Side-chain changes in an antibody Fv modelled against a Dabb family protein

The target is a Dabb family protein from an Actinomycetota bacterium, and the sequence used may be a single domain of it. The site lies mainly on two helical stretches, Ala21 to Gly32 and Glu74 to Ala85, with Pro86 and Arg91 alongside. All complexes described here are computer models, and the binding outcomes drawn from them are predicted, not measured.

Target sequence: MIHHVVLFSWKSPMSAEDVAAVGRALDGMVAGMPYVRSYHHGIDAGLKESGNADYGIVATFDNADDWRKYDTDEVHNKVRAEVIAPIVGARTVIQFSS

Starting Fv sequence: VH: QVQLVQSGGEVKKPGASVKVSCKASGYDLIIFNFSWVRQAPGQGLEWMGWIGGSGLNTNYEQKFQGRVTMTTDTSTGTAYMELRSLTSDDTAVYYCARLVIDLDDDEYLRFRLVWGQGTTVTVSS VL: DIQLTQSPDSLAVSLGERATINCKSSQSLLDEWLDLNLLAWYQQKPGQPPKLLIYWGKHRQSGVPDRFSGSGSGTDFTLTISSLQAEDVAVYYCQQSYDTVETFGGGTKVDIK

Predicted complex (target, then binder):
């Protein structure tokens, strides 16, 4: 099982509508990806006062080949390039096995 | 399908202002940014600026800083571009453009760059 | 700002022959996180808004004929029309989206020879 985790921090403050648009794009993207085992995303829950990222994605794949299908998918790259990249200031990414 | 319909052409005197509207109609999964691009007669495309769909984020090309204001009205799906202190150099066709993100007939995510029809602004004494 | 320099300014090509348009950027347009070159090509005919042909340097937009192709990476990009048709007479522009200020190239006018 491959776990894919991405954390974003925005370039500047985001409205609730702007963040919801990110979420809708991710939902629409994943709907076309039967090889994604699970896909969760959302804003930081605010459990700490400071120091956290603004948004998280946690996805799982049966194997590395399914992750590669996701990583090279054209819709995924359109969402990254057209929706995410213009508003992201910092990101951290990991893929780990379990 | 989403269409962008711009306000009609205008004739202005030097020193005046113009406000061009761009109304999005139809379904769009993402309420996101409008770009404004202009083109003087016989000249190339000139990027003016960008506004986020919620109206909170703007980016203007340096030559327009202080003279341009971009706004949105989310209740009507309309973007506005106001250019102040007009000179004859501002005579151009003004376009709005938007990346539309929706679902196709098979419910897959689809991306389309949509342009308005253009608005001719003529600045003459 | 990122400057885009197109060459040539104008080009005359015989019907059915290859047309080649170049776009050079003042800095690399390769986004290393995305692994994508953030360069697009547009076609514009008189009295019409621009039409997207190519995005990310080499990806053809849906509905664009196969004779249009993009190539290049980093700072040097090329639009190729493999077999020029009468309807391809237009002005062609590159645009970068690497920077927040999304500049256009100066344009290349393509005519039938």
């Amino acid at each position: 099982m491959i776990h894919h985790v991405v954390l974003f921090s925005w370039k500047s403050p985001m409205s609730a509508e702007d963040v919801a648009a990110v979420g809708r794009a991710l939902d629409g993207m994943v709907a076309g990806m039967p090889y994604v085992r699970s896909y969760h995303h959302g804003i930081d829950a605010g459990l700490k006062e400071s120091g956290n990222a603004d948004y998280g994605i946690v996805a799982t794949f049966d194997n590395a080949d399914d992750w590669r299908k996701y990583d090279t998918d054209e819709v995924h790259n359109k969402v990254r390039a057209e929706v995410i990249a213009p508003i992201v200031g910092a990101r951290t990414v990991i893929q780990f096995s379990s | 399908q989403v269409q962008l319909v711009q306000s009609g052409g205008e004739v202005k005197k030097p020193g005046a202002s113009v406000k061009v509207s761009c109304k999005a109609s139809g379904y769009d999964l993402i309420i996101f940014n409008f770009s404004w691009v202009r083109q003087a007669p016989g000249q190339g495309l000139e990027w003016m600026g960008w506004i986020g769909g919620s109206g909170l984020n703007t980016n203007y090309e340096q030559k327009f800083q202080g003279r341009v204001t971009m706004t949105t009205d989310t209740s009507t799906g309309t973007a506005y571009m106001e250019l102040r202190s007009l000179t004859s150099d501002d005579t151009a066709v003004y376009y709005c453009a938007r990346l539309v993100i929706d679902l196709d007939d098979d419910e897959y995510l689809r991306f389309r760059l949509v342009w308005g029809q253009g608005t001719t602004v003529t600045v003459s004494s | 700002d990122i400057q885009l320099t197109q060459s040539p300014d104008s080009l005359a090509v015989s019907l059915g022959e290859r047309a080649t348009i170049n776009c050079k950027s003042s800095q690399s347009l390769l986004d290393e996180w995305l692994d994508l070159n953030l360069l697009a090509w547009y076609q514009q005919k008189p009295g019409q808004p621009p039409k997207l042909l190519i995005y990310w340097g080499k990806h053809r937009q849906s509905g664009v004929p196969d004779r249009f192709s993009g190539s290049g990476s980093g700072t040097d990009f090329t639009l190729t029309i493999s077999s020029l048709q009468a309807e391809d007479v237009a002005v062609y522009y590159c645009q970068q989206s690497y920077d927040t200020v999304e500049t256009f190239g100066g344009g290349t006018k393509v005519d039938i020879k």

Numbering runs sequentially along each chain. Binder residues carry the prefix VH or VL, and unprefixed residues belong to the target. Each variant is compared with the parent sequence, meaning the best design up to that point.

The variant combining VH Leu29Asn and VH Leu109Trp scores far below the parent sequence. In the parent, VH Leu29 of CDR-H1 hydrogen-bonds through its backbone to Arg24, and VH Leu109 of CDR-H3 rests against Gly28, Met29 and Val75. The variant cannot be placed reliably on the target. An indole may be too bulky for that patch, but either mutation could be responsible.

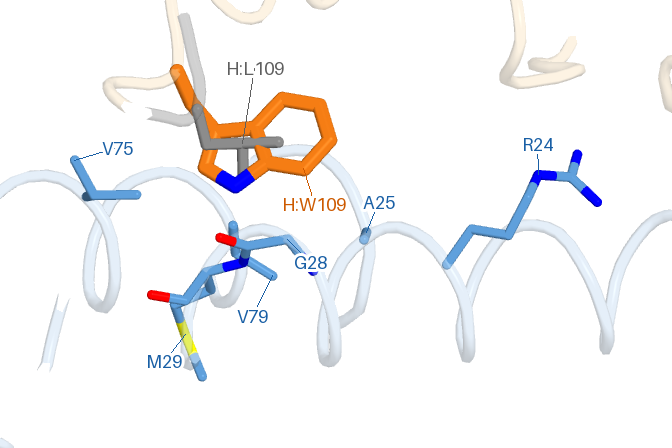
VH Leu109Trp near Gly28, Met29 and Val75, with the old side chain gray, the new one orange and target residues blue. Each close-up shows one of several predicted models, with close polar atoms joined by dashes; some don't hold up in repeat predictions, and the text doesn't count them.

With VH Ser54Val and VH Phe111Tyr, predicted binding is much weaker. VH Ser54 in CDR-H2 hydrogen-bonds to Ser15 and Asp18, while VH Phe111 in CDR-H3 lies against Lys78 and Val79. One mutation removes a bonding hydroxyl and the other adds a hydroxyl at a largely nonpolar contact. Either could be costly, and no dependable complex emerges to distinguish them.

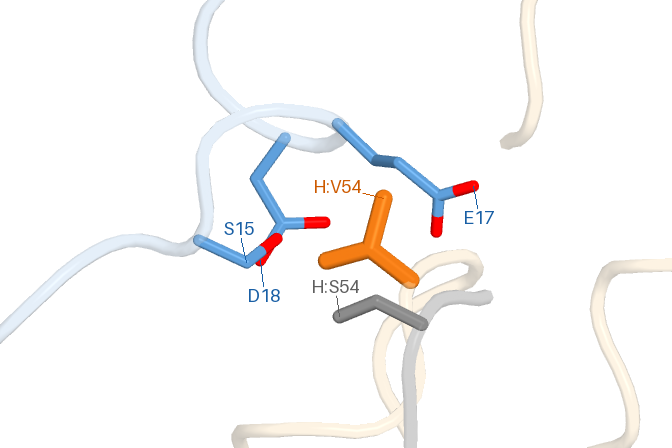
VH Ser54Val near Ser15, Glu17 and Asp18, with the variant laid onto the earlier design's pose.

VH Gly52Arg is superior by the score. The CDR-H2 glycine has no consistent target contact, whereas arginine reaches Asp18. A long cationic side chain plausibly suits this acidic neighbor, although no salt bridge is seen. The mutation enters the parent sequence.

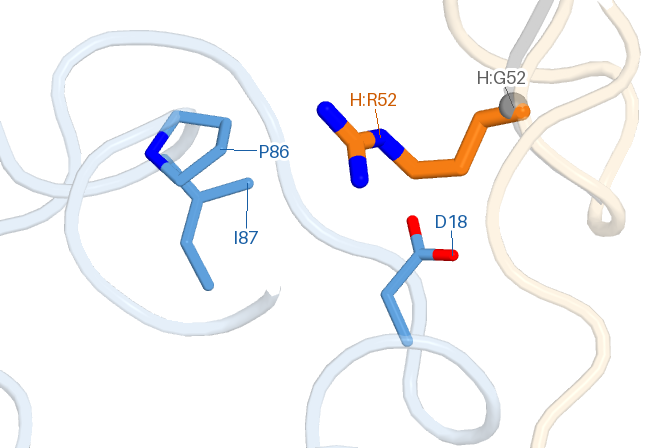
VH Gly52Arg with Asp18, Pro86 and Ile87.

When VH Phe32Arg and VH Leu99Arg are made together, the modelled interaction gets weaker. In CDR-H1, VH Arg32 trades the phenylalanine's contact with Val83 for contact with Glu82 and a hydrogen bond to its backbone. In CDR-H3, VH Arg99 only grazes Glu82, against which the leucine sat. VH Phe111 gains Glu82, and VH Leu56 loses Met14. The lost leucine packing or the proximity of two new positive charges may outweigh the added bond.

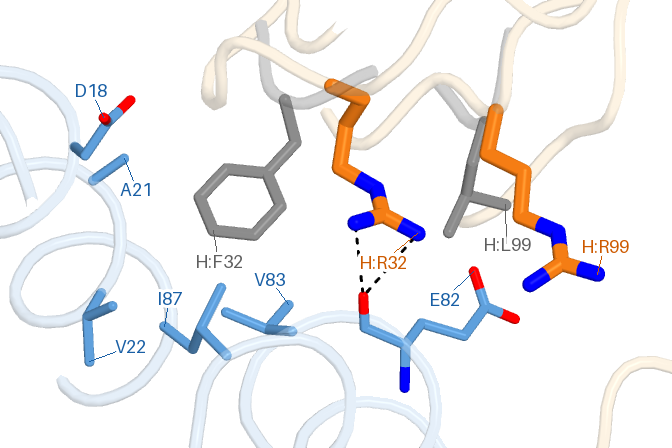
VH Phe32Arg and VH Leu99Arg with nearby residues including Glu82 and Val83.

VH Leu109Ile scores below the parent sequence. Isoleucine keeps the contacts with Gly28, Met29 and Val75 and adds Ala25, while VH Phe111 gains Glu82. However, the VH Leu29 backbone bond to Arg24 disappears, as does the contact of VL Trp33 with Ile84. In this background, the branched side chain may fit locally at the expense of contacts elsewhere.

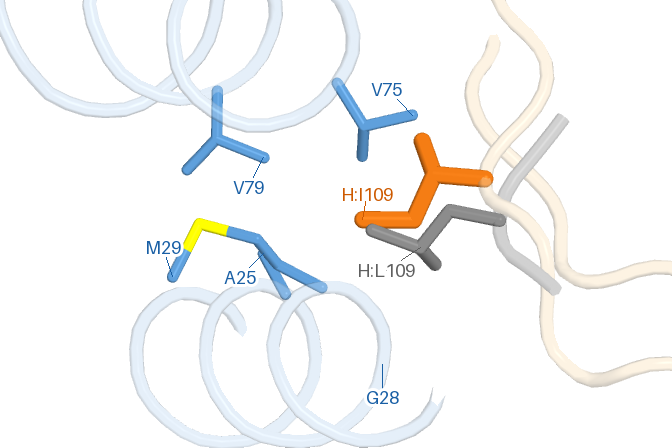
VH Leu109Ile with Ala25, Gly28, Met29, Val75 and Val79.

Predicted binding is far weaker with VH Leu109Arg, and the model finds no trustworthy arrangement of the complex. The leucine's partners, Gly28, Met29 and Val75, offer nothing to offset a charge, so this patch probably needs a nonpolar side chain.

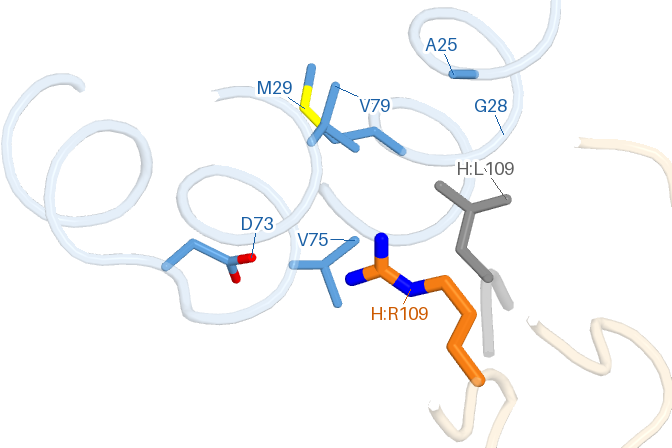
VH Leu109Arg near Gly28, Met29 and Val75, with the variant laid onto the earlier design's pose.

With VH Phe32Lys, the modelled interaction gets stronger. In place of the ring's contact with Val83, lysine lies along Glu82, forms a salt bridge with it and hydrogen-bonds to its backbone. This charge pairing is the likely benefit; the earlier arginine here formed no salt bridge and came with a second mutation. The surroundings also adjust: VH Ile30 moves from Ala25 to Val83, VH Leu29 gains Ala25 but loses its bond to Arg24, VH Tyr108 gains Ala31, and VH Arg52 leaves Asp18. The lysine is carried forward with VH Arg52.

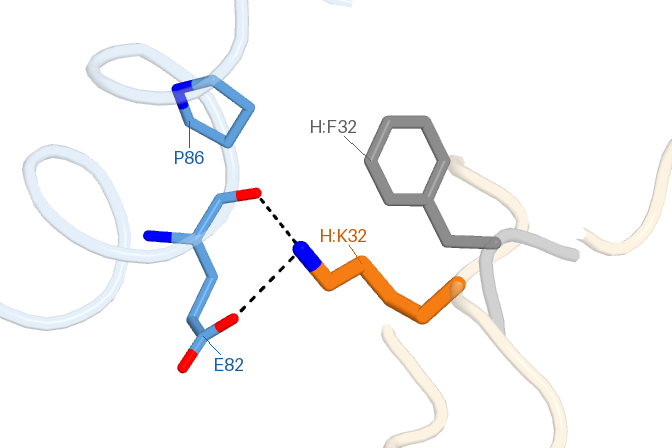
VH Phe32Lys with Glu82 and Pro86, with the old binder laid onto the new pose.

The pair VH Glu107Met and VL Leu34Ile is greatly inferior by the score. At VH position 107 in CDR-H3, both side chains merely brush Gly28 and Ala31. In CDR-L1, VL Ile34 retains the leucine's contacts with Arg80 and Ala81 but loses the backbone hydrogen bond to Arg80. Branching close to the main chain may disturb that bond, though removal of the glutamate could also contribute.

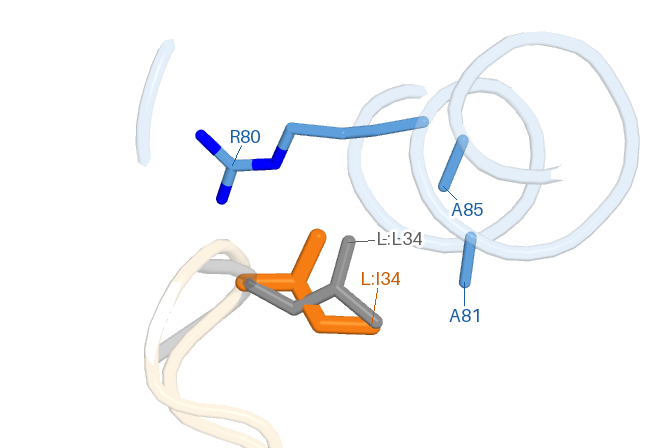
VL Leu34Ile with Arg80, Ala81 and Ala85.

For VH Leu99Val, predicted binding is weaker. Leucine sits against Glu82, which the shorter valine scarcely reaches, and a new contact between VL Leu34 and Ala85 does not compensate. The leucine's reach appears to matter.

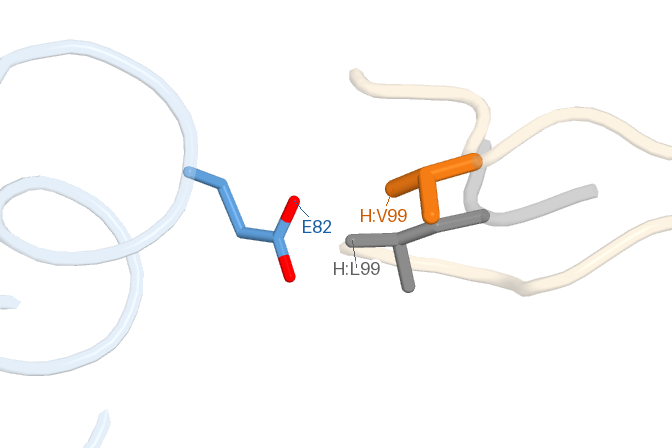
VH Leu99Val with Glu82.

VH Phe111Trp scores far below the parent sequence. Tryptophan preserves the contacts with Lys78, Val79 and Glu82 and extends to Val83, but VH Ile30 loses Val83 and VH Lys32 no longer packs along Glu82. CDR-H1 rearranges, with VH Leu29 exchanging Ala25 for its bond to Arg24, VH Ile30 returning to Ala25 and VH Ile31 meeting Glu17. The larger ring seems to displace its neighbors.

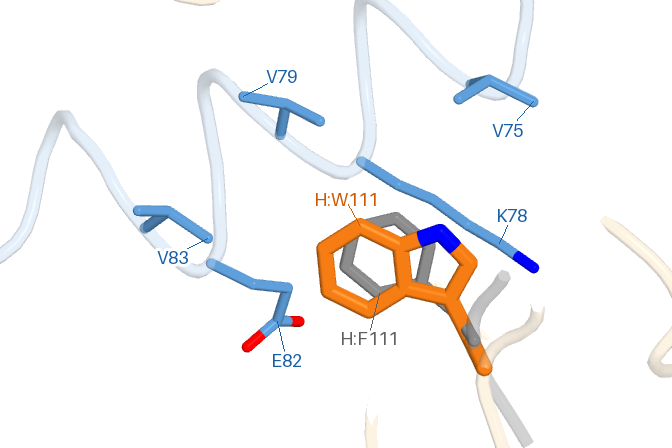
VH Phe111Trp with Val75, Lys78, Val79, Glu82 and Val83.

The modelled interaction gets weaker with VH Tyr108Thr. This CDR-H3 tyrosine covers Ala31 and Gly32, whereas threonine only skims them and Gly28; VH Leu29 also loses Ala25. Such small target residues leave a flat surface that a broad ring probably covers better.

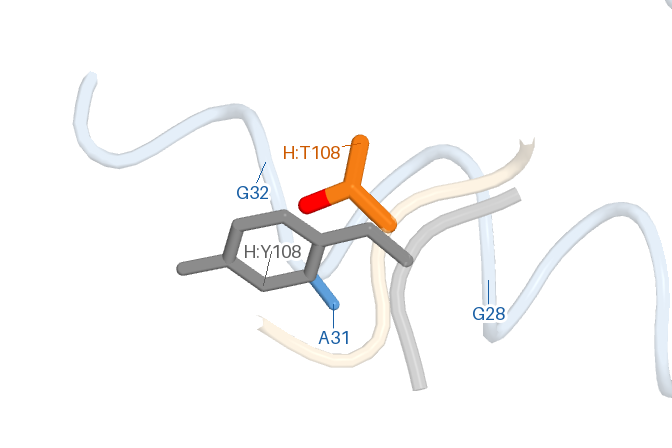
VH Tyr108Thr with Gly28, Ala31 and Gly32.

VH Leu99Phe is far inferior by the score. Phenylalanine contacts Glu82 just as leucine does, so the contacts do not explain the drop. Together with the valine result, it suggests a narrow tolerance for size and shape here.

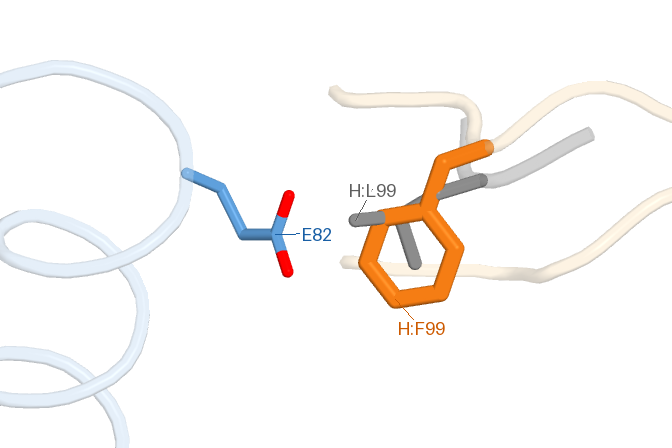
VH Leu99Phe with Glu82.

With VH Glu107Tyr, predicted binding is weaker. Like glutamate, tyrosine makes only glancing contact with Gly28 and Ala31, and VH Lys32 loses its packing against Glu82. Both replacements of this glutamate occur in poorer variants, so it may support the loop conformation indirectly.

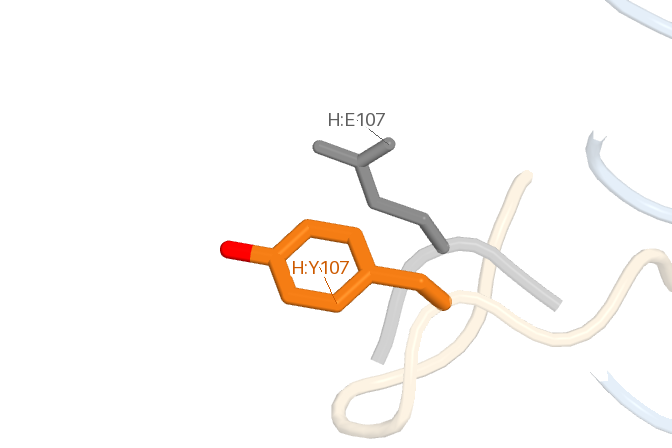
VH Glu107Tyr, with no target residue close enough to be drawn.

VH Tyr27Arg scores about level with the parent sequence and is not retained. The CDR-H1 tyrosine is only marginally in contact with Arg24, and arginine has no persistent partner, consistent with a peripheral position.

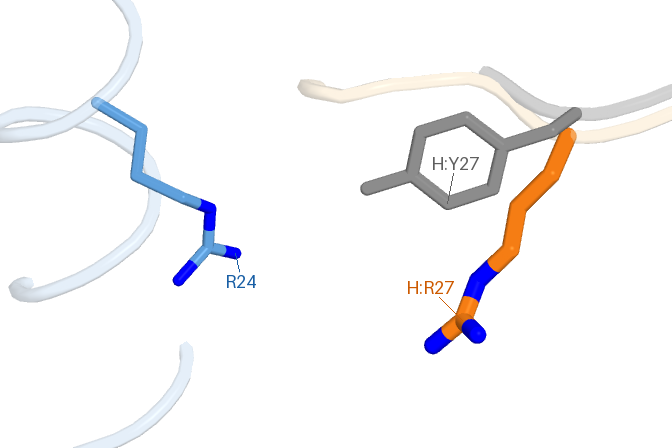
VH Tyr27Arg with Arg24.

VL Trp33Glu leaves predicted binding essentially unchanged and is not adopted. The CDR-L1 tryptophan lies against Ala85 and Arg91 and bonds through its backbone to Arg80, while glutamate keeps no regular contact. The contacts do not explain this tolerance, which cautions against equating a visible contact with a necessary one.

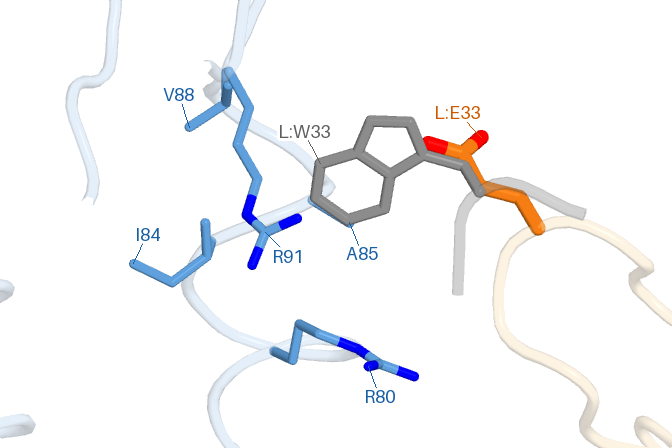
VL Trp33Glu with Arg80, Ile84, Ala85, Val88 and Arg91.

The variant carrying VH Asn57Glu and VH Leu109Ile scores above the parent sequence. Neither side chain at VH position 57 in CDR-H2 engages the target consistently. VH Ile109 keeps the leucine's contacts with Ala25, Gly28 and Met29 and its backbone-to-backbone hydrogen bond with Gly28, but touches Val79 instead of Val75. Because isoleucine alone scored lower in the earlier background, the gain may depend on VH Lys32, VH Glu57 or both. Both mutations join the parent sequence.

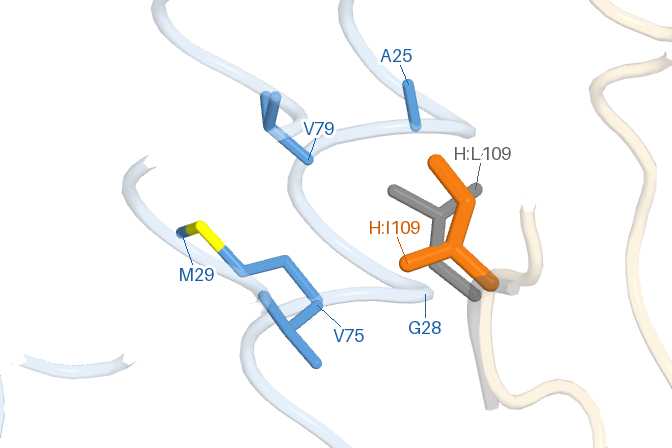
VH Leu109Ile with Ala25, Gly28, Met29, Val75 and Val79.

With VL Tyr55Met, the modelled interaction gets much weaker. This framework tyrosine hydrogen-bonds to Glu74 and lies against Glu74 and Lys78; methionine gives up these contacts and only grazes Glu82. VH Ile109 slips from Val79 to Val75, and VH Leu29 loses Ala25. The ring and its hydroxyl probably help hold the Fv in register.

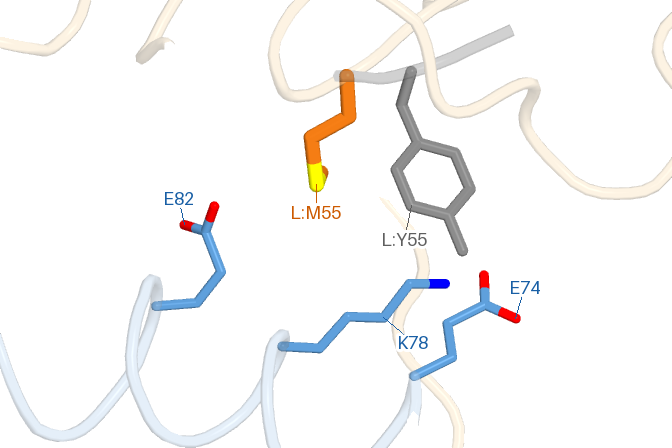
VL Tyr55Met with Glu74, Lys78 and Glu82.

Combining VH Val100Pro and VH Ile109Leu makes predicted binding far weaker. VH position 100 in CDR-H3 has no lasting target contact in either form. The restored leucine touches Val75 instead of Val79 and lacks the backbone bond to Gly28. VH Leu29 loses Ala21 and Ala25, and VH Ile30 shifts from Val83 to Ala25, while VH Ser54 bonds to Asp18 and VH Leu56 meets Ser15. Since leucine formed the Gly28 bond in an earlier parent, proline may be distorting the loop, but the two effects are not separated.

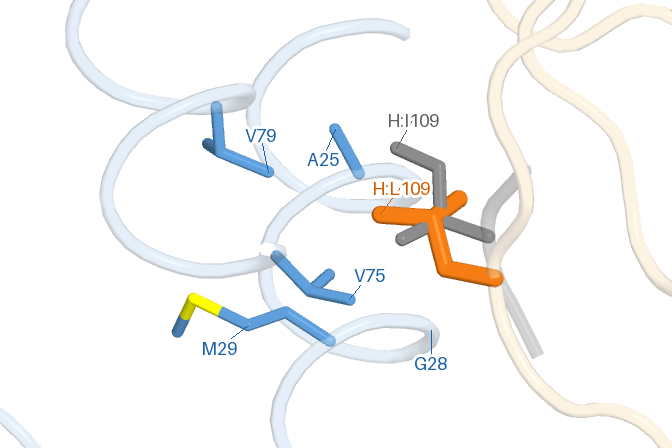
VH Ile109Leu with Ala25, Gly28, Met29, Val75 and Val79.

The best design overall carries VH Phe32Lys, Gly52Arg, Asn57Glu and Leu109Ile, with VL unchanged. It scores far above the starting Fv, and its interface is predicted with confidence.

Final Fv sequence: VH: QVQLVQSGGEVKKPGASVKVSCKASGYDLIIKNFSWVRQAPGQGLEWMGWIRGSGLETNYEQKFQGRVTMTTDTSTGTAYMELRSLTSDDTAVYYCARLVIDLDDDEYIRFRLVWGQGTTVTVSS VL: DIQLTQSPDSLAVSLGERATINCKSSQSLLDEWLDLNLLAWYQQKPGQPPKLLIYWGKHRQSGVPDRFSGSGSGTDFTLTISSLQAEDVAVYYCQQSYDTVETFGGGTKVDIK

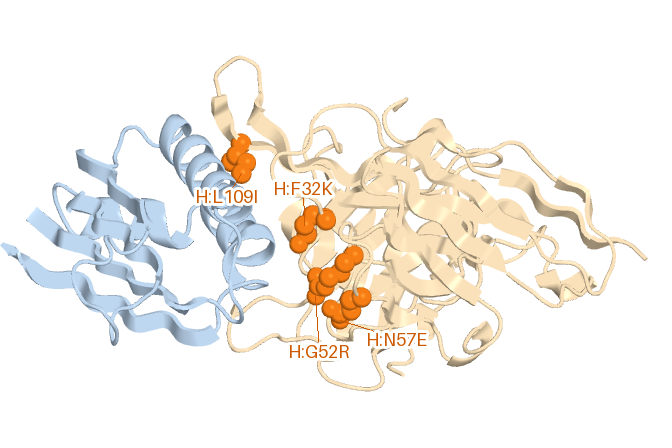
The whole final complex, with the target pale blue, the binder pale orange and side chains that differ from the start as orange spheres.

Against this target, the predictions favor nonpolar coverage of the helices, supported by well-placed polar bonds. The patch formed by Ala25, Gly28, Met29 and Val79 suits a medium aliphatic residue at VH 109, with isoleucine preferred only in the final background. Ala31 and Gly32 suit the broad ring of VH Tyr108, and VH Leu29 and VH Ile30 cover Ala21, Arg24, Ala25 and Val83. Around Glu82, the favored arrangement is lysine at VH 32 for the salt bridge, leucine at VH 99 and phenylalanine at VH 111, which also covers Lys78 and Val79. VL Tyr55 supplies a hydroxyl for Glu74, VL Leu34 a backbone bond to Arg80, and VL Trp56 an untested contact with Asn77 and Lys78. VH Arg52 and VH Glu57 are retained without steady target contacts, while VH 27 and VL 33 each tolerate the charged replacement tried. The predictions disfavor positive charge at VH 109, a larger ring at VH 111, a smaller or bulkier side chain at VH 99, replacement of VH Glu107, and loss of the tyrosine at VH 108 or VL 55.